Designing a minibinder against PhoP

The target is PhoP from Syntrophus, a transcriptional regulator of alkaline phosphatase synthesis; the sequence may cover just one domain.

Target sequence: MTQTGKLILVVDDDPNLRLLLAINLEKAGFKTLEASNGVKALQLLQDHKQDPVPDLIVTDAVMPLLDGYGLIREVRSEPAFSRIPLILLTGNDGGQPVENAIRPDSYQKKPFIFSDLLAKVENLLARV

Starting binder, 64 residues: MRIVYIFNGREFNTLKEAYDYIISYYAQYYKKHFGEDIEGLFKSEEELINIFDRIENLRIEERQ

This is the structural model for those sequences.
């Protein structure tokens, strides 16, 4: 298994959840970047174009400025990032049909057991 | 000169008091969002100290 050391961008405007997610992922062997909203997440992606781009993005659906669906649209529209798998953290409305431009690769309903999120992360990262 | 720890507007005069309060706070938050007890995530004060600069609502002040 060669998924440890992969870089995961965690995007959530809740500083406590964002920190706890990052720590959980780090203890599972991943590296993390954190952003408090979609605008800052895009900034991090732009700043890392030449260095390791994130291998996966976990984003909350509801955030100020640029929300999770808006972030997905922007990531999908940029060839350098368009293939990064995305997991969308949702409340009670996850899994709704959406257009391809804003469709995440997986949904994670809140609240959740971390091992369920981890399984989705590992499954998406196992795809070539 | 003394060190004061401020978390969520609450002041603590020792690292031990701050640690106990912060762990309790995160334990409730962790259980709410992950449905698990936090004990597997933080095993010591040293682990919490290593992430102090990542805790947005924690400030450390020197006072006379």
């Amino acid at each position: 298994m060669t998924q440890t050391g992969k870089l995961i961008l965690v995007v959530d405007d809740d500083p406590n959840l964002r920190l706890l997610l990052a720590i959980n992922l780090e203890k599972a062997g991943f590296k993390t970047l954190e952003a408090s909203n979609g605008v800052k997440a895009l900034q991090l992606l732009q700043d890392h174009k030449q260095d390791p781009v994130p291998d996966l993005i976990v984003t909350d659906a509801v955030m100020p400025l640029l929300d999770g669906y808006g972030l997905i649209r922007e990531v999908r529209s940029e060839p350098a990032f368009s293939r990064i798998p995305l997991i969308l953290l949702t409340g009670n409305d996850g899994g709704q049909p959406v257009e391809n431009a804003i469709r995440p690769d997986s949904y994670q309903k809140k609240p959740f057991i971390f091992s369920d999120l981890l399984a989705k992360v590992e499954n998406l990262l196992a795809r070539v | 000169m003394r060190i004061v720890y401020i978390f969520n507007g609450r002041e603590f005069n020792t690292l031990k008091e701050a640690y106990d309060y912060i762990i309790s706070y995160y334990a409730q938050y962790y259980k709410k969002h992950f449905g698990e007890d936090i004990e597997g995530l933080f095993k010591s004060e040293e682990e919490l100290i290593n992430i102090f600069d990542r805790i947005e609502n924690l400030r450390i002040e020197e006072r006379q």

The target's site is a helical face bearing Leu17, Leu19, Leu20 and Ile23 among polar and charged residues, beside a loop carrying Phe112. All structures and outcomes here are computed, so real binding may differ. Each variant changes binder residues in the working design, the best so far, which stays in place unless beaten.

Arg54, in the binder's second helix, packs against target Leu19 and forms salt bridges with target Glu26 and Glu34. What's the binding outcome of Arg54Glu?

Result: A large predicted reduction. The model cannot place the binder reliably, probably because the new glutamate repels those two acids.

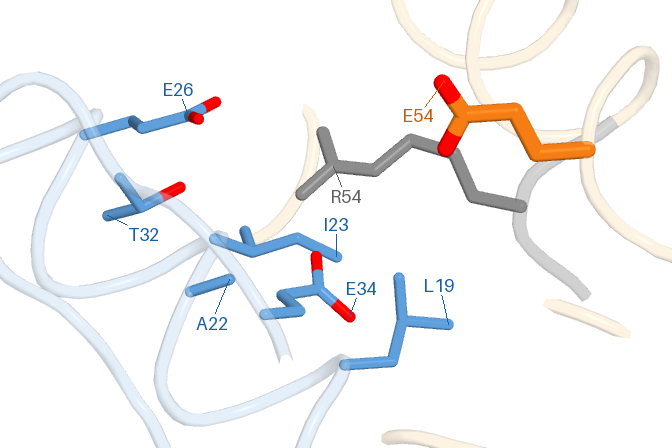
Arg54Glu near target Glu26 and Glu34, with the old side chain gray, the new one orange and target residues blue. Here and below, any dashes link polar atoms that lie close in one sampled model; the text goes by what most predictions agree on, which may be fewer bonds.

Loop residue Leu41 rests on target Ile23, Asn24 and Lys27. If we make Leu41Lys/Arg54Lys, also replacing that bridging arginine, do we lose affinity?

Result: Yes, predicted affinity falls sharply. No dependable pose emerges. Lys41 may repel target Lys27, and Lys54 may bridge two acids less well than arginine.

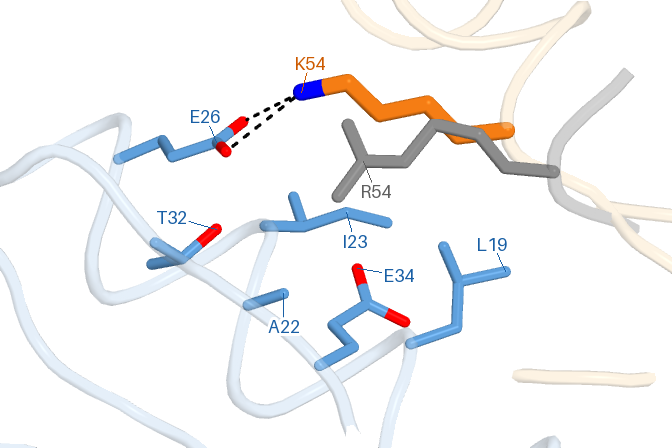
Arg54Lys near target Leu19, Glu26 and Glu34.

Loop residue Glu56 touches target Pro15 and pairs with target Arg18. What's the verdict on Arg54Thr/Glu56Asp, which shortens two salt-bridging side chains?

Result: Unfavorable, with much weaker binding expected. Placement becomes uncertain. Threonine cannot form salt bridges, and aspartate may fall short of its partner.

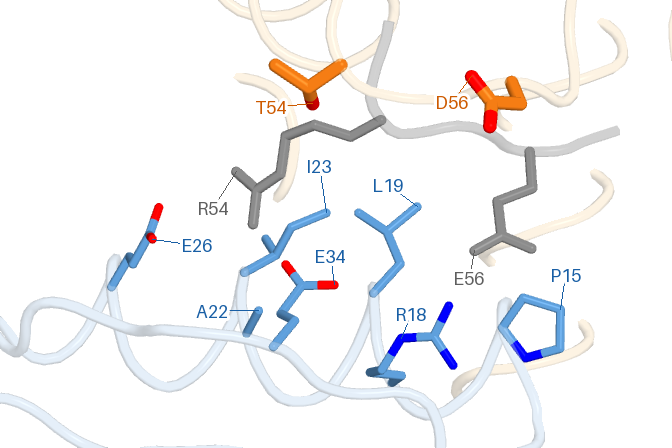
Arg54Thr/Glu56Asp near target Arg18, Glu26 and Glu34.

Tyr26, in the first helix, lies against target Asn16 and Leu20, while loop residue Glu36 hydrogen-bonds to target Phe114's backbone. Does Tyr26His/Glu36Asp make the binder less effective?

Result: Yes, less effective in the prediction. The pose is unreliable; both replacements are smaller and may not reach as well.

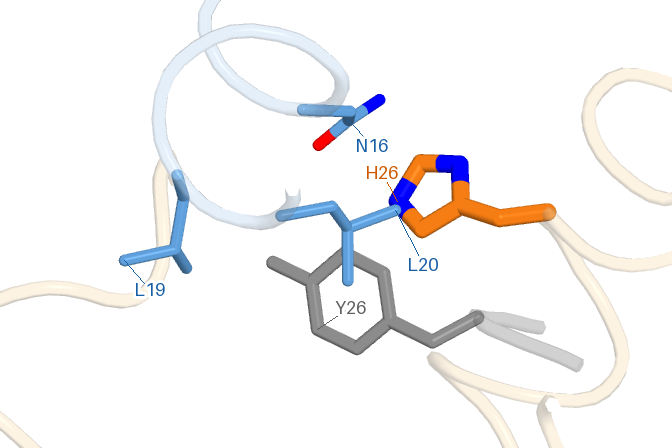
Tyr26His near target Asn16 and Leu20, overlaid on the earlier design's pose.

Loop residue Asn57 only grazes target Asn16. How does Asn57His affect the favorability of binding?

Result: The computed favorability is about the same. His57 and Tyr26 gain hydrogen bonds to target Asn16, and Tyr26 reaches target Leu19, but Ile51 leaves target Ile23, perhaps offsetting the gains. Asn57 stays.

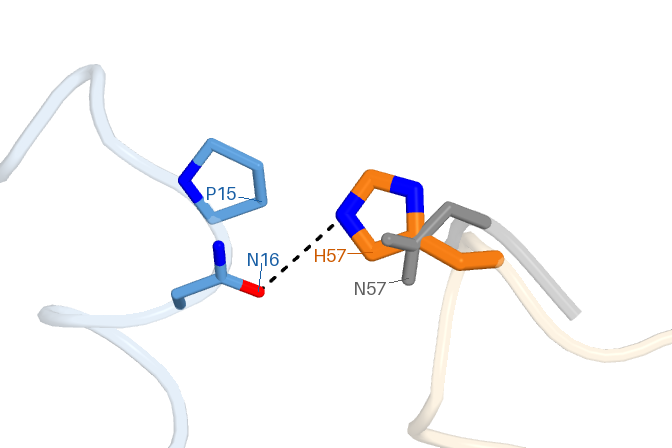
Asn57His beside target Pro15 and Asn16.

Tyr26 covers target Asn16 and Leu20, and Lys32, further along its helix, brushes target Pro111. Does Tyr26Glu/Lys32His compromise binding?

Result: Yes, severely, the model predicts. It finds no trustworthy pose. An acid probably makes a poor substitute for a ring against leucine, though His32 may contribute.

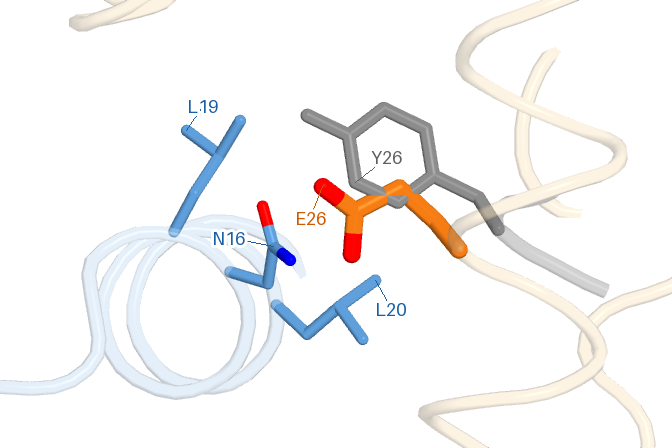
Tyr26Glu near target Asn16, Leu19 and Leu20.

Tyr25, in the first helix, packs against and hydrogen-bonds to target Asn16; Ile55, in the second, scarcely meets target Leu19. What comes of Tyr25Lys/Ile55His?

Result: A predicted improvement, and this becomes the working design. Lys25 makes no lasting contact, but His55 packs against target Leu19 and hydrogen-bonds to target Glu26 and Glu34. Tyr29 and Phe52 add contacts with target leucines, while Arg54 keeps only its Glu26 bridge and Leu41 loses a backbone hydrogen bond. Histidine plausibly suits this boundary between greasy and acidic surface, though neither change is tested alone.

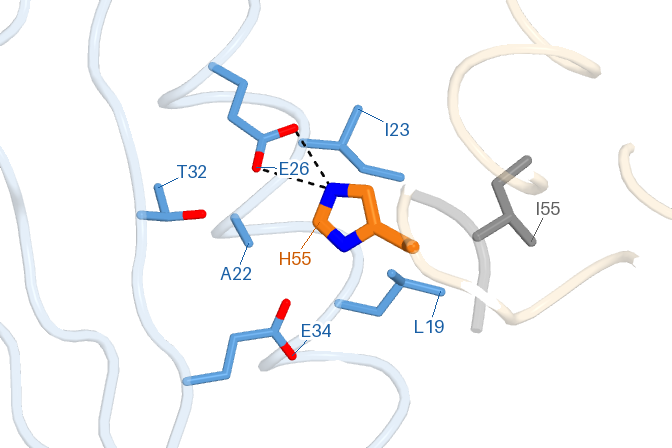
Ile55His near target Leu19, Glu26 and Glu34, with the old binder overlaid on the new pose.

Glu36 now just skims target Ile113. If we make Glu36Tyr/His55Arg, giving up histidine's packing and hydrogen bonds, do we lose affinity?

Result: Yes, modelled affinity drops steeply. Yet Tyr36 packs against target Ile113, and Arg55 meets target Leu19 and Ile23 while bridging both acids. These contacts do not explain the loss.

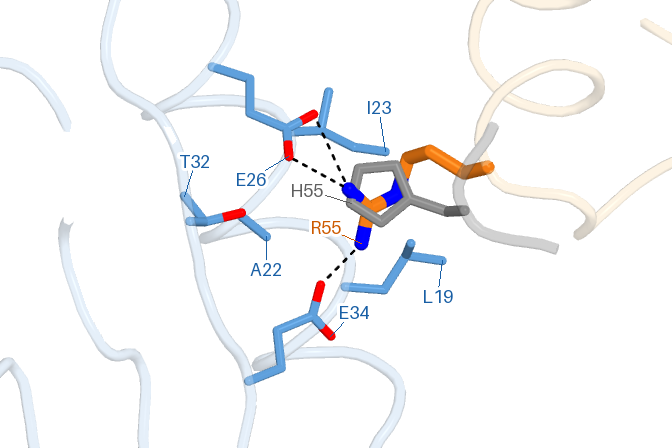
His55Arg near target Leu19, Ile23, Glu26 and Glu34.

His33, in the first helix, touches target Leu17 and shares a backbone-to-backbone hydrogen bond with target Phe112. What's the verdict on His33Gln?

Result: Favorable, with stronger binding predicted, so Gln33 joins the working design. The backbone bond persists and the Leu17 packing lapses, leaving no obvious reason for the gain.

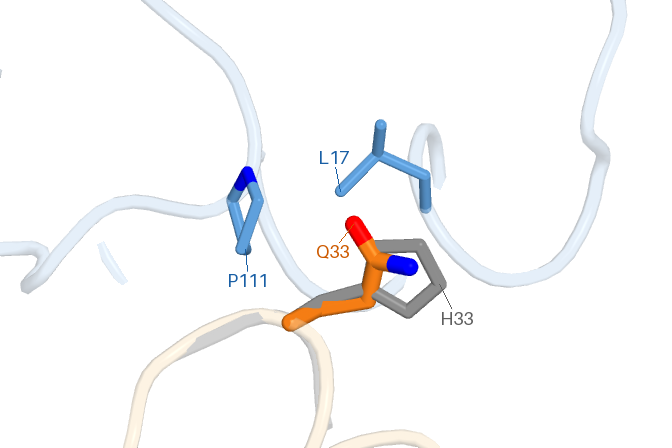
His33Gln beside target Leu17 and Pro111.

Tyr29, in the first helix, contacts target Asn16, Leu17 and Leu20 and hydrogen-bonds to target Asp14 and Leu17's backbone. Glu47, in the second, pairs with target Lys27. Does Tyr29Glu/Glu47Lys make the binder less effective?

Result: Yes, far less effective by prediction. No convincing pose remains. Both changes likely bring like charges together, and a packing ring is lost.

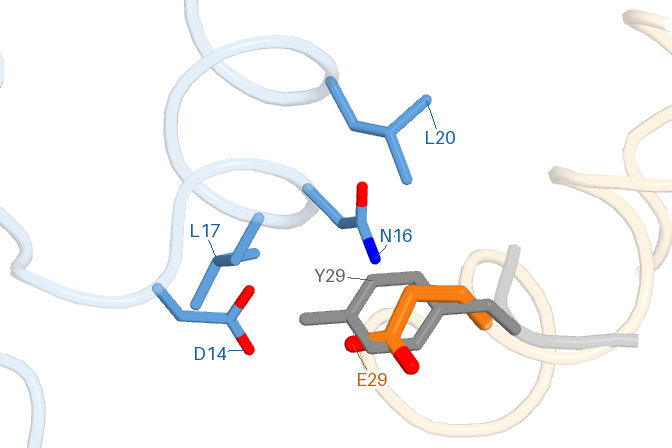
Tyr29Glu near target Asp14, Asn16, Leu17 and Leu20.

Lys32 sits at the edge of target Pro111, and Leu41 spans target Ile23, Asn24 and Lys27. How does Lys32Glu/Leu41Glu affect the favorability of binding?

Result: It is expected to fall greatly. Glu32 stays peripheral. Glu41 gains a salt bridge and a backbone hydrogen bond with target Lys27, but Glu47 loses its own bridge. Trading one bridge for another probably cannot repay the lost leucine packing.

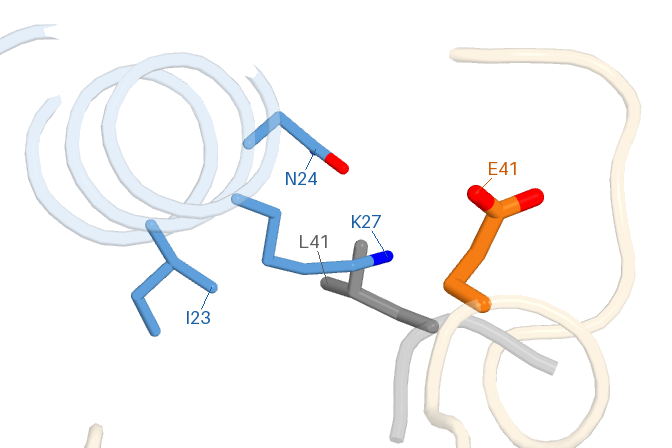
Leu41Glu near target Ile23, Asn24 and Lys27.

Gln33 holds target Phe112's backbone, while His55 engages target Leu19, Glu26 and Glu34. Does Gln33Glu/His55Ala compromise binding?

Result: Yes, heavily, in the model. Glu33 loses the backbone bond and Ala55 has no stable contact. Leu41 regains its backbone bond to target Lys27, apparently too little to offset two lost anchors.

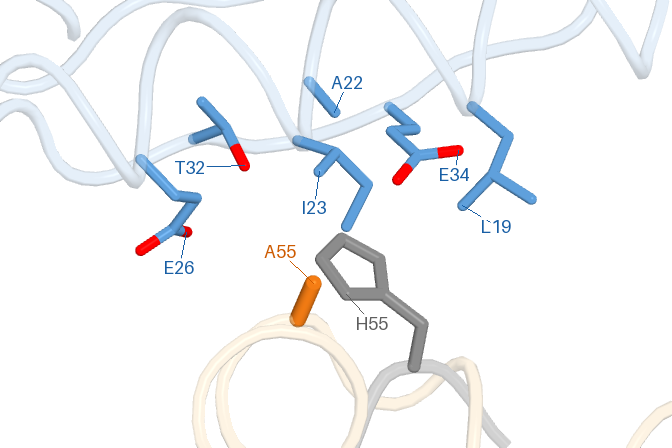
His55Ala near target Leu19, Glu26 and Glu34.

Tyr26 still meets target Asn16 and Leu20, and Ile51, in the second helix, leans on target Ile23. What's the outcome of Tyr26Arg/Ile51Thr?

Result: A large reduction in predicted binding. The binder's position is unresolved, perhaps because both changes put more polar groups against greasy surface.

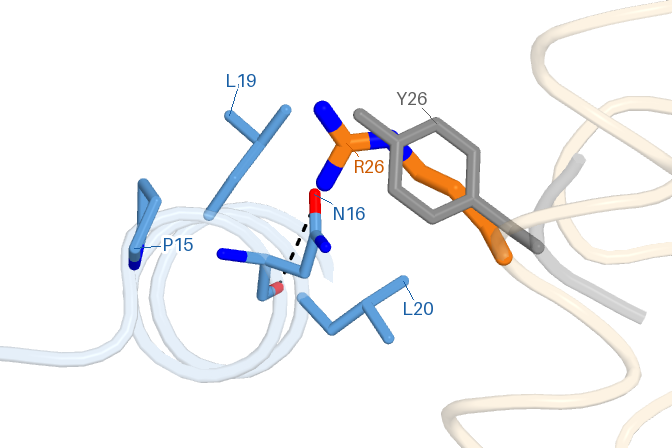
Tyr26Arg near target Asn16, Leu19 and Leu20.

Gln33 bonds to target Phe112's backbone, and Glu47 to target Lys27. If we make Gln33Leu/Glu47Asp, do we lose affinity?

Result: Yes, a great deal of computed affinity. Both bonds survive, and Leu33 packs against target Leu17 while binder Phe34 loses that contact. Leucine may displace the ring, but the contacts hardly account for so large a drop.

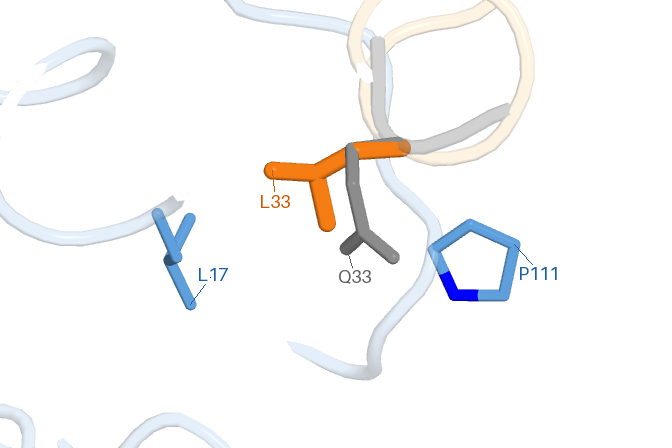
Gln33Leu beside target Leu17 and Pro111.

Tyr29 combines packing with hydrogen bonds to target Asp14 and Leu17, and Asn57 now lies against target Leu19. What's the verdict on Tyr29Phe/Asn57Ile?

Result: Favorable, with tighter binding expected; both changes enter the working design. Phe29 gives up the hydrogen bonds but packs against target Asp14, Asn16, Leu17 and Leu20. Ile57 keeps the Leu19 contact, and Tyr26 joins it. Greasier side chains probably suit these leucines, though the credit cannot be divided.

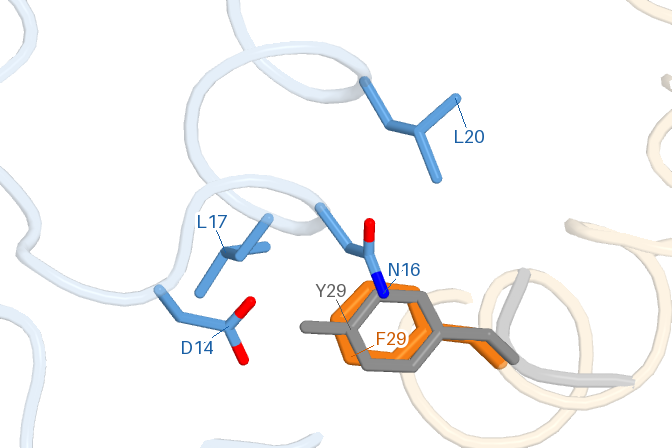
Tyr29Phe near target Asp14, Asn16, Leu17 and Leu20.

Tyr26 now spans target Asn16, Leu19 and Leu20. Does Tyr26Met make the binder less effective?

Result: Yes, the prediction is much poorer. Met26 misses target Leu19 and His55 loses a contact with target Ile23, although Phe34 reaches target Leu21. This single change suggests that the broad, rigid ring matters beyond mere greasiness.

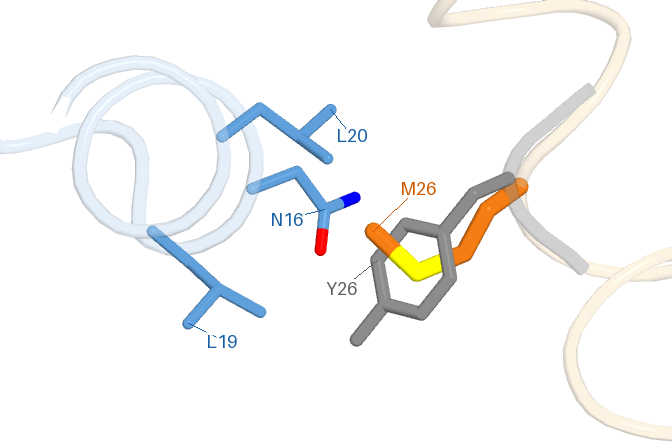
Tyr26Met near target Asn16, Leu19 and Leu20.

Lys32 barely reaches target Pro111, while Phe34, on the same helix, nestles against target Leu17, Phe112 and Phe114. How does Lys32Ile/Phe34Ile affect the favorability of binding?

Result: It goes down markedly in the model. Ile32 remains marginal, Ile34 keeps both phenylalanines but loses target Leu17, and Tyr26 comes off target Leu20. Isoleucine may be too small to fill this space.

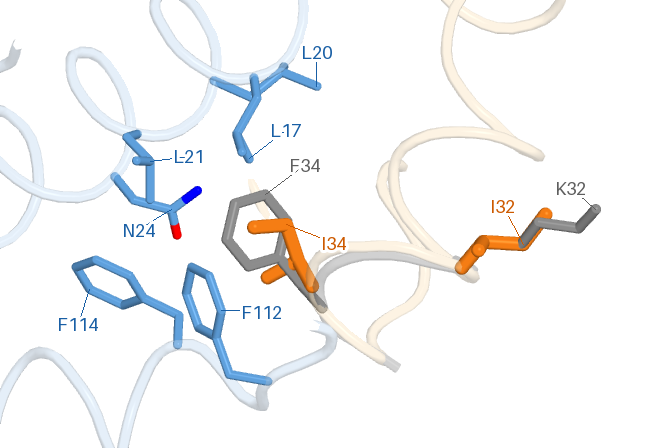
Phe34Ile and Lys32Ile, with target Leu17, Leu20, Phe112 and Phe114.

The best design overall carries Tyr25Lys/Tyr29Phe/His33Gln/Ile55His/Asn57Ile. It has a confidently modelled interface and is predicted to bind far better than the start.

Final binder: MRIVYIFNGREFNTLKEAYDYIISKYAQFYKKQFGEDIEGLFKSEEELINIFDRHEILRIEERQ

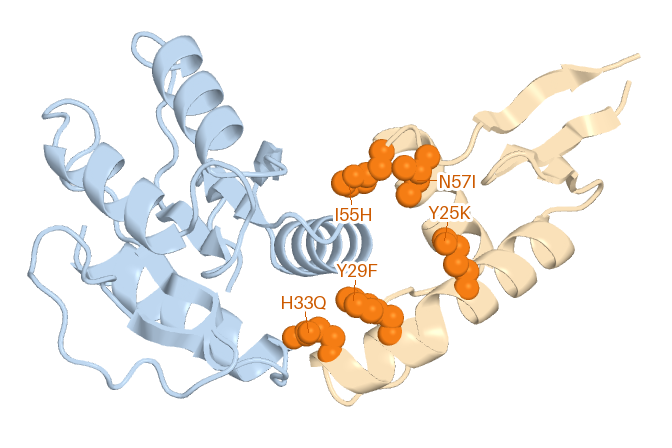
The final complex, with the target pale blue, the binder pale orange and side chains that differ from the start as orange spheres.

What does this target want from a binder? The predictions favor aromatic rings on the first helix: Tyr26, Phe29 and Tyr30 over target Leu20 and its neighbors, and Phe34 against target Leu17, Phe112 and Phe114. Glutamine is preferred at 33, whose backbone bonds to target Phe112. Nonpolar Leu41, Phe42, Ile51, Phe52 and Ile57 cover target Leu19 and Ile23. At the edges, Glu47 pairs with target Lys27, while Arg54 and His55 engage target Glu26.

The predictions disfavor an acid at 54, losing the rings at 26, 29 or 34, charging position 41, and replacing His55 with arginine or alanine. Most of this evidence comes from paired changes, so individual blame is tentative, and extra contacts alone do not ensure better predicted binding.